# Mutations in a nanobody designed against a bacterial Lcl C-terminal domain-containing protein

Target, a bacterial Lcl C-terminal domain-containing protein: MIKAILTLTLTAVVSSAWFVPSFGSYGSDSTNIDTNYVRDDKQEVVIDNKNHKMFYDSKPTKRMHFIKAWSYCQKMDYLGKIDWRVPTKDESRDLLELSRSNVKSKHAFKNVDRERYWTSTEFRDGIDGWYVDFDLGRYSTEEFTKLYRVICVRDSKD

Starting nanobody (numbered sequentially, not by an antibody scheme): DVQLVESGGGLVQPGGSLRLSCAASGRTFRIDIMGWFRQAPGKEREFIGAIIVEGGSTYYALSEKGRFTISRDNSKNTLYLQMNSLRPEDTAVYYCAAYADDDDDPEEGVLYWGQGTLVTVSS

Modelled complex:
Amino acid sequence: MIKAILTLTLTAVVSSAWFVPSFGSYGSDSTNIDTNYVRDDKQEVVIDNKNHKMFYDSKPTKRMHFIKAWSYCQKMDYLGKIDWRVPTKDESRDLLELSRSNVKSKHAFKNVDRERYWTSTEFRDGIDGWYVDFDLGRYSTEEFTKLYRVICVRDSKD
Amino acid sequence: DVQLVESGGGLVQPGGSLRLSCAASGRTFRIDIMGWFRQAPGKEREFIGAIIVEGGSTYYALSEKGRFTISRDNSKNTLYLQMNSLRPEDTAVYYCAAYADDDDDPEEGVLYWGQGTLVTVSS
Repeated sequence: MIKAILTLTLTAVVSSAWFVPSFGSYGSDSTNIDTNYVRDDKQEVVIDNKNHKMFYDSKPTKRMHFIKAWSYCQKMDYLGKIDWRVPTKDESRDLLELSRSNVKSKHAFKNVDRERYWTSTEFRDGIDGWYVDFDLGRYSTEEFTKLYRVICVRDSKD
Repeated sequence: DVQLVESGGGLVQPGGSLRLSCAASGRTFRIDIMGWFRQAPGKEREFIGAIIVEGGSTYYALSEKGRFTISRDNSKNTLYLQMNSLRPEDTAVYYCAAYADDDDDPEEGVLYWGQGTLVTVSS
């Protein structure tokens, strides 16, 4: 078997040179869709039908401190709702879809960036908090003063 | 150009109570959030809690056990920290902080600090 799995990208007849197929999983993003998450494209929110949550998904926020993220969601008045909040570590972790090759959020989200996003969960009380990383598909802790994005969530009833 | 001045620190016996004040002056209309931090000798600065100026919603760090209450008098631009059931481990310098929005970029906010007031809880 030859190591010349090179690039043959594109031209079928030009036989020369290289065709390495270690191609990304193009198209495979659609095979791991979590159907509990459904986007309402008109209202630009994502509904988690299993846990009864509604996530804002209209536009990405700028980056902000941990406490500012709390204030930002607390002050949000969207769709006539005023009970928006920062998601917990567990809620944020559940938004990860590790099988995706680009942004590692559930497929229903259209406006999540490949960035780090604050959660409401502290790690060392008063010092650092948990964030989720939709670029790397992981979650970790960081000092409150770092600037990350946020996705606001609210409890939704049937 | 926001100035914060804490007051009310001092020596108190375990089990006692103390109320700290933080007067804000300058361009106070920019302040979005005010809060309290503390730092004991040799330890990292620890967030205690905050209040949103508009509406008065409060956030407390999970380590608080209901002994501390944050409030604000909007007419005086003054933040308070009521501390009850004080313990020796509450000995620290207590700092007021204010988060002010940047006029051009609200998410870039500026964090202003007071000079701190010492609280000593001694048996």

All structures were modelled, and every effect on binding is a prediction rather than a measurement.

## I52R

With I52R in CDR2, the binder's engagement with the target was predicted to be enhanced. Isoleucine had rested against W70, S71, Q74 and K75 of a target helix. Arginine retained most of this packing and added a hydrogen bond to target S71, which an aliphatic side chain cannot form and which probably explained the gain. This variant became the parent sequence.

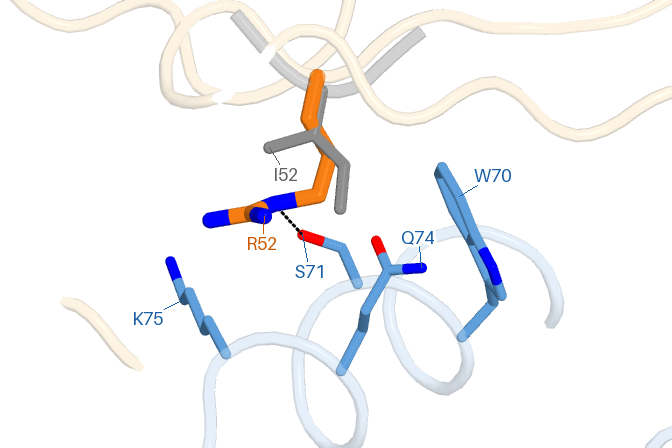
I52R beside target W70, S71, Q74 and K75, with the old side chain in gray, the new one in orange and target residues in blue. In every panel, a dashed line is a polar contact in that particular model; the description keeps to bonds found in a majority of the models.

## I33M

Following I33M in CDR1, the target was expected to be bound far more weakly than by the parent sequence. Isoleucine had contacted target I67, K68 and S71, whereas the variant could not be placed reliably. Methionine is also hydrophobic, so this site may have depended on the compact, branched shape of isoleucine. The mutation was discarded.

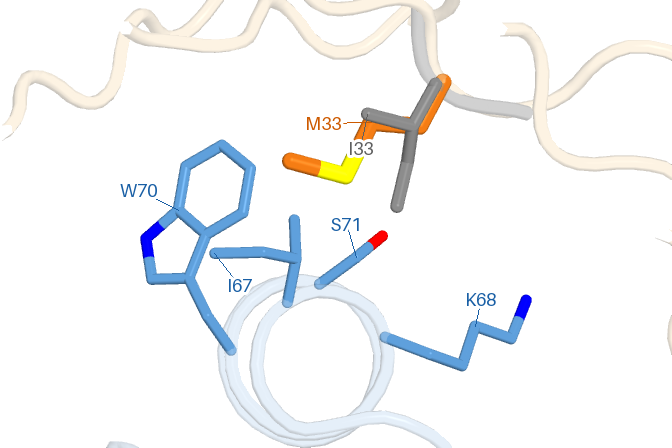
I33M, superimposed on the parent pose, with target I67, K68, W70 and S71.

## Y59E and E107V

Y59E in CDR2 with E107V in CDR3 was predicted to be highly detrimental to binding, and neither was kept. Binder Y59 had lain against target I67 and W70 and hydrogen-bonded to target E122, while binder E107 had packed against and hydrogen-bonded to target Y72. No dependable pose emerged. Replacing an aromatic ring with a negative charge near target E122 was a plausible cause, although the mutations were not separated.

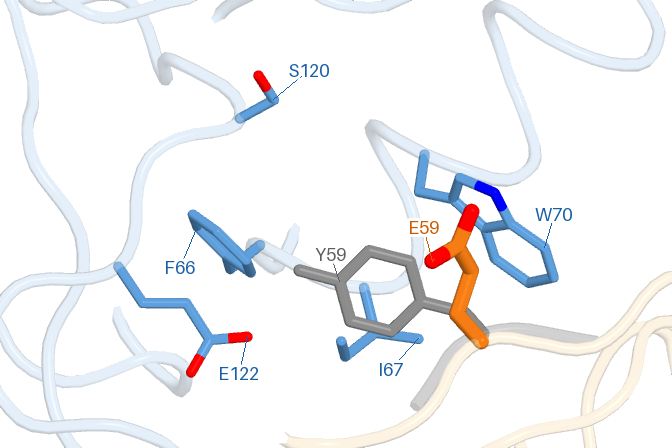
Y59E, superimposed on the parent pose, with target F66, I67, W70, S120 and E122.

## R52L

The modelled interaction between the target and the R52L variant suffered. Like the original isoleucine, leucine contacted target W70, S71, Q74 and K75 but could not hydrogen-bond to S71, suggesting that packing alone was the poorer option here. Binder D32 also lost its hydrogen bond to target S71, and binder S57 its packing on target W70. Arginine was retained.

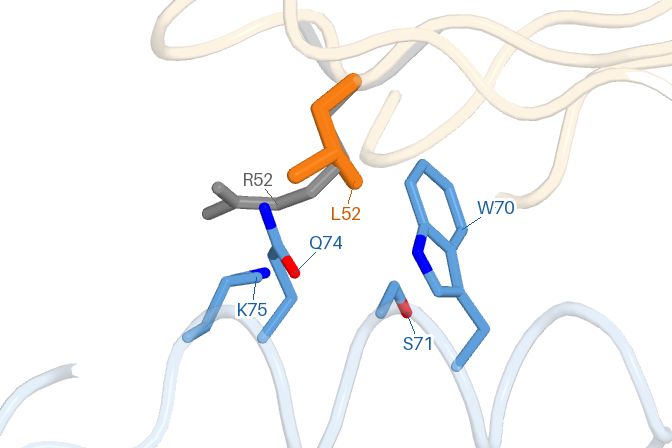
R52L beside target W70, S71, Q74 and K75.

## R52N and E107D

The variant carrying R52N and E107D showed essentially unchanged predicted binding. Asparagine hydrogen-bonded to target S71 and Q74, apparently standing in for arginine. Binder D107, shorter than glutamate, no longer engaged target Y72 and only grazed target K62 and R63. Elsewhere, binder D32 lost its bonds to target S71 and K75, and binder E44 its contact with target I127, at no evident net cost. The parent sequence was kept.

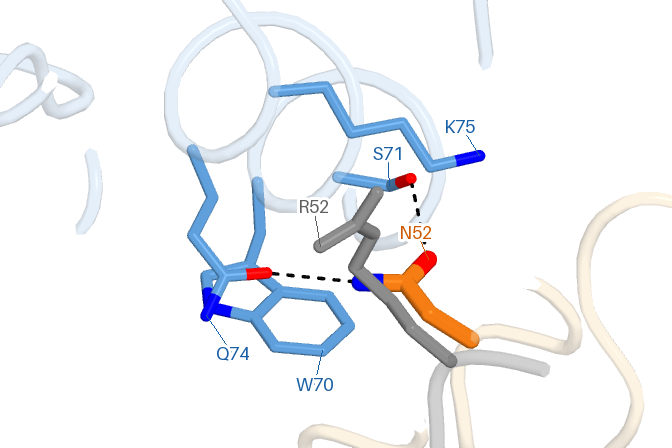
R52N beside target W70, S71, Q74 and K75.

## S57T and Y99H

With S57T in CDR2 and Y99H in CDR3, affinity was predicted to decrease sharply. Binder S57 had touched target W70 and hydrogen-bonded to target Q74, and binder Y99 had packed against target H65 and K68. The variant lacked a well-defined binding mode and was dropped. Threonine's extra methyl group might have crowded the helix, or the more polar histidine might have packed less well, but neither effect was isolated.

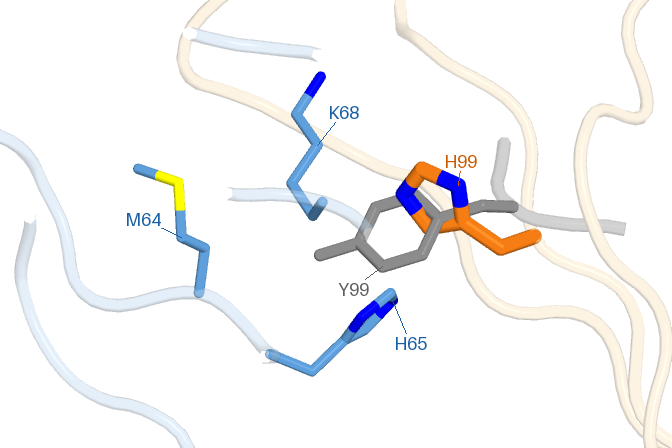
Y99H beside target M64, H65 and K68.

## T58L

When the binder took on T58L in CDR2, its predicted engagement was severely impaired. Threonine had made only glancing contact with target W70, so direct contacts did not explain why the variant had no reliable pose. Leucine may have disturbed the backbone that positions the neighbouring binder residues S57 and Y59. Threonine was retained.

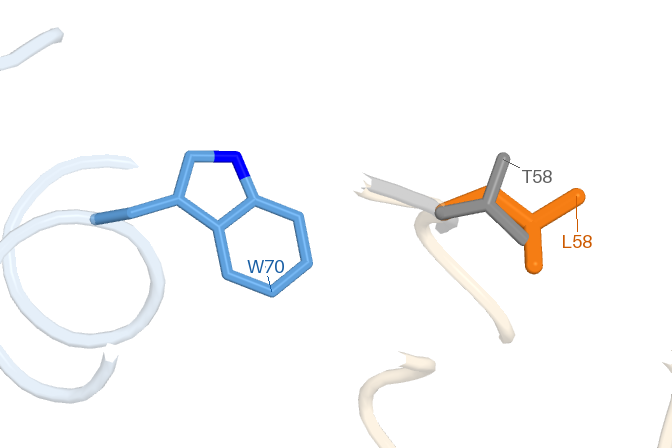
T58L, superimposed on the parent pose, with target W70.

## P106E

Following P106E in CDR3, the target was predicted to be bound better than by the parent sequence. Proline had only brushed target K68, whereas glutamate formed both a salt bridge and a main-chain hydrogen bond with target R63.

Nearby binder residues also gained contacts: D104 made a backbone hydrogen bond to target K62, E107 packed against target L147, and the main chain of E108 paired with that of target R63. Proline restricts the backbone and lacks an amide hydrogen, so its removal probably let CDR3 settle along this target loop. P106E joined I52R in the parent sequence.

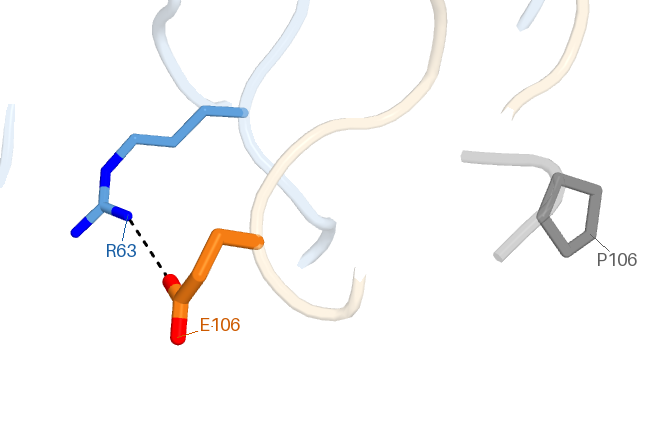
P106E beside target R63, with the previous binder superimposed on the new pose.

## R52N

Relative to the updated parent sequence, R52N alone was predicted to be about neutral for binding. Asparagine again packed against target W70 and K75 and hydrogen-bonded to target S71 and Q74, while binder D32 again lost its bonds to target S71 and K75. The result suggested that hydrogen bonding, which arginine and asparagine shared, mattered more than positive charge. The mutation was not carried forward.

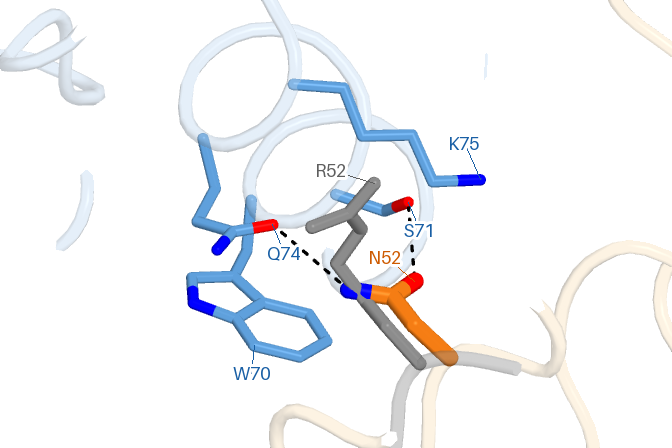
R52N with target W70, S71, Q74 and K75.

## S57E and D101N

The computed interaction suffered greatly when S57E in CDR2 was combined with D101N in CDR3. Serine had fitted against target W70 and Q74, and aspartate had formed a salt bridge with target K68. The variant could not be positioned with confidence and was discarded. Glutamate may have been too large for the serine site, and neutral asparagine cannot form a salt bridge, so either or both could have been responsible.

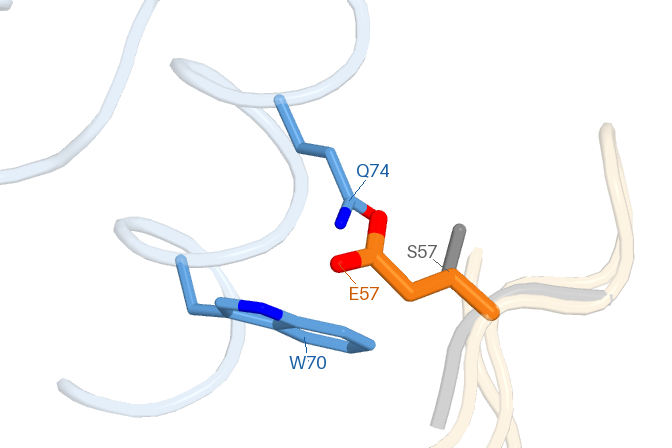
S57E, superimposed on the parent pose, with target W70 and Q74.

## Y59N

The Y59N variant showed far poorer predicted binding, yielded no trustworthy pose and was not kept. Asparagine can hydrogen-bond, but was probably too short to reach target E122 and too small to cover target I67 and W70 as tyrosine had. Losing this tyrosine was therefore costly in the models even without the negative charge introduced by Y59E.

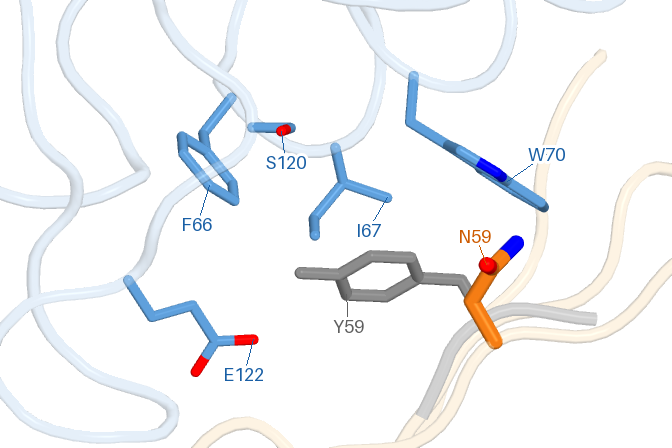
Y59N, superimposed on the parent pose, with target F66, I67, W70, S120 and E122.

## R52Y

In the case of R52Y, affinity was expected to fall steeply. Tyrosine still packed against target W70 and S71, but lost contact with target K75 and hydrogen-bonded to the backbone of target I67 instead of to S71. Binder I33 also lost its packing on target I67. The rigid ring may thus have both missed the preferred polar partner and disrupted an adjacent hydrophobic contact. Arginine remained in place.

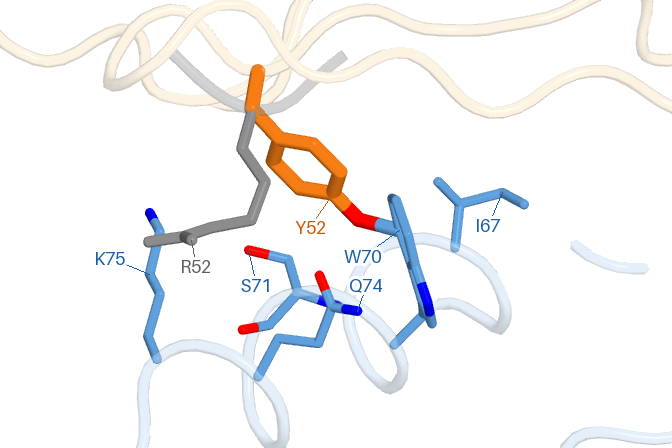
R52Y beside target I67, W70, S71, Q74 and K75.

## S57G and L111Y

When the binder acquired S57G in CDR2 and L111Y in CDR3, its modelled engagement was greatly impaired. Glycine, lacking a side chain, gave up serine's contacts with target W70 and Q74. Tyrosine packed against target H65, which leucine had only skimmed. Binder E107 gained a backbone hydrogen bond to target K62, but binder D32, Y99 and E107 lost interactions with target S71, I67 and L147, respectively. The decline could not be assigned to one mutation, and both were dropped.

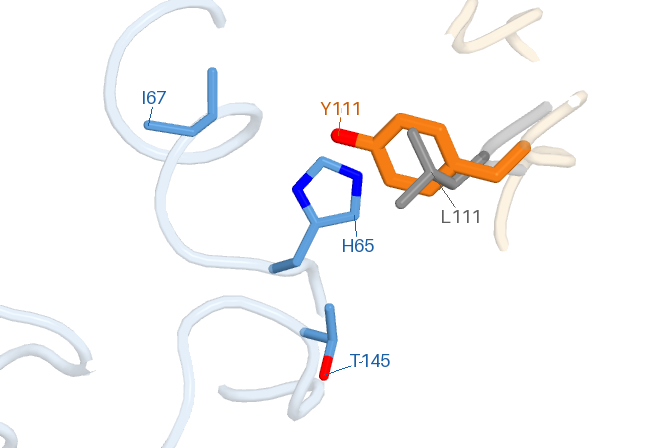
L111Y beside target H65, I67 and T145.

## E107D

Following E107D alone, the target was predicted to be bound about as well as by the parent sequence. Aspartate preserved both the negative charge and the contact with target L147, suggesting that side-chain length mattered little at this CDR3 position. Glutamate was retained.

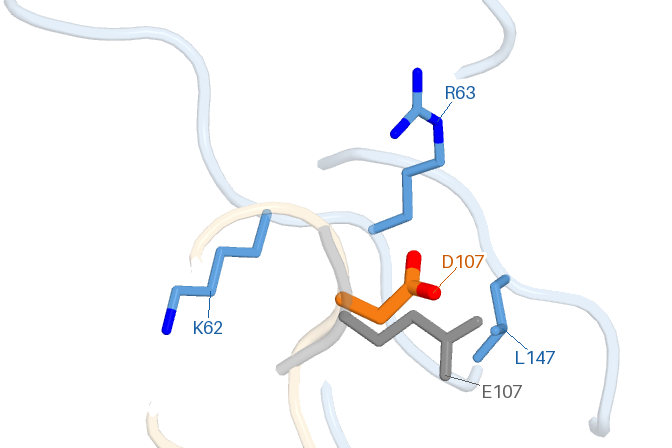
E107D beside target K62, R63 and L147.

## Y99I and D102S

Together, Y99I and D102S in CDR3 were predicted to be beneficial for binding. Tyrosine had contacted target H65 and I67 in the parent sequence, whereas isoleucine lay against target H65 and K68. Binder residue 102 made only marginal contact with target K62 before and after. A compact hydrophobe may have fitted better, or serine may have eased repulsion within the acidic CDR3, but the contacts did not settle the matter. Both mutations entered the parent sequence.

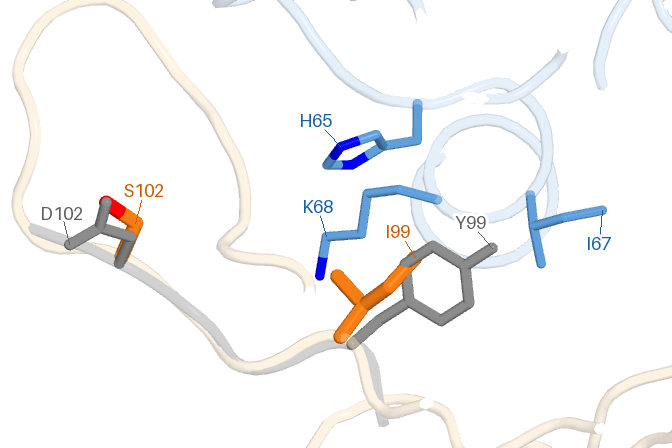
Y99I and D102S with target H65, I67 and K68.

## E106Q

The predicted interaction between the target and the E106Q variant was largely unaffected. Glutamine kept the main-chain pairing with target R63 and replaced the salt bridge with a hydrogen bond. The earlier gain from P106E therefore probably owed more to backbone pairing and polar contact than to negative charge. The parent sequence was left unchanged.

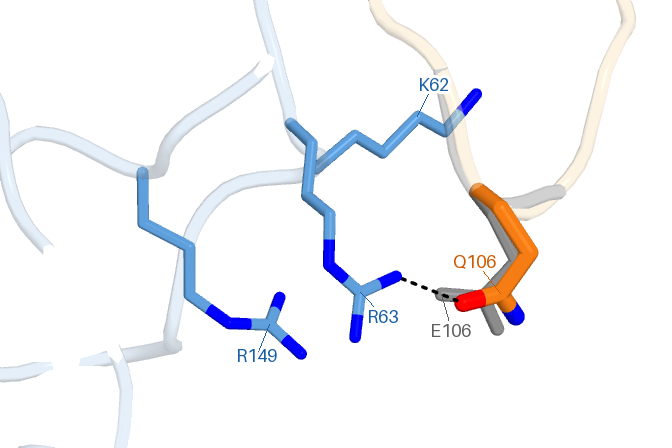
E106Q beside target K62, R63 and R149.

## I52R, Y99I, D102S and P106E combined

The best design carried I52R, Y99I, D102S and P106E, and was predicted to bind far better than the starting nanobody, with a confidently modelled interface.

Final sequence: DVQLVESGGGLVQPGGSLRLSCAASGRTFRIDIMGWFRQAPGKEREFIGAIRVEGGSTYYALSEKGRFTISRDNSKNTLYLQMNSLRPEDTAVYYCAAIADSDDDEEEGVLYWGQGTLVTVSS

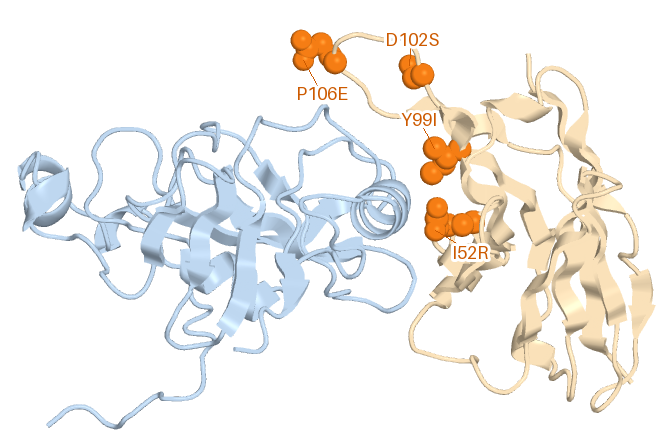
The final complex, with the target in pale blue, the binder in pale orange and side chains that differ from the start as orange spheres.

Along the target helix spanning I67 to K75, the predictions favored close packing supported by hydrogen bonds. On the binder, this meant a branched hydrophobe at 33, tyrosine at 59, and arginine or asparagine at 52 to hydrogen-bond with target S71. The preferred design also kept a small polar serine at 57, placed isoleucine at 99 alongside serine at 102, and used D32 and D101 to pair with target lysines. Binder framework residues F47 and E44, which were never varied, added packing on target I67, G126 and F144 and a salt bridge with target R124, respectively.

At the target loop around R63, the models favored a CDR3 able to pair main chain with main chain, with glutamate or glutamine rather than proline at binder position 106 and either acidic residue at 107.

The predictions argued against methionine at binder position 33, isoleucine, leucine and especially tyrosine at 52, leucine at 58, and short polar replacements for Y59. Every variant altering binder S57 also fared much worse, although each carried a second mutation that could have contributed.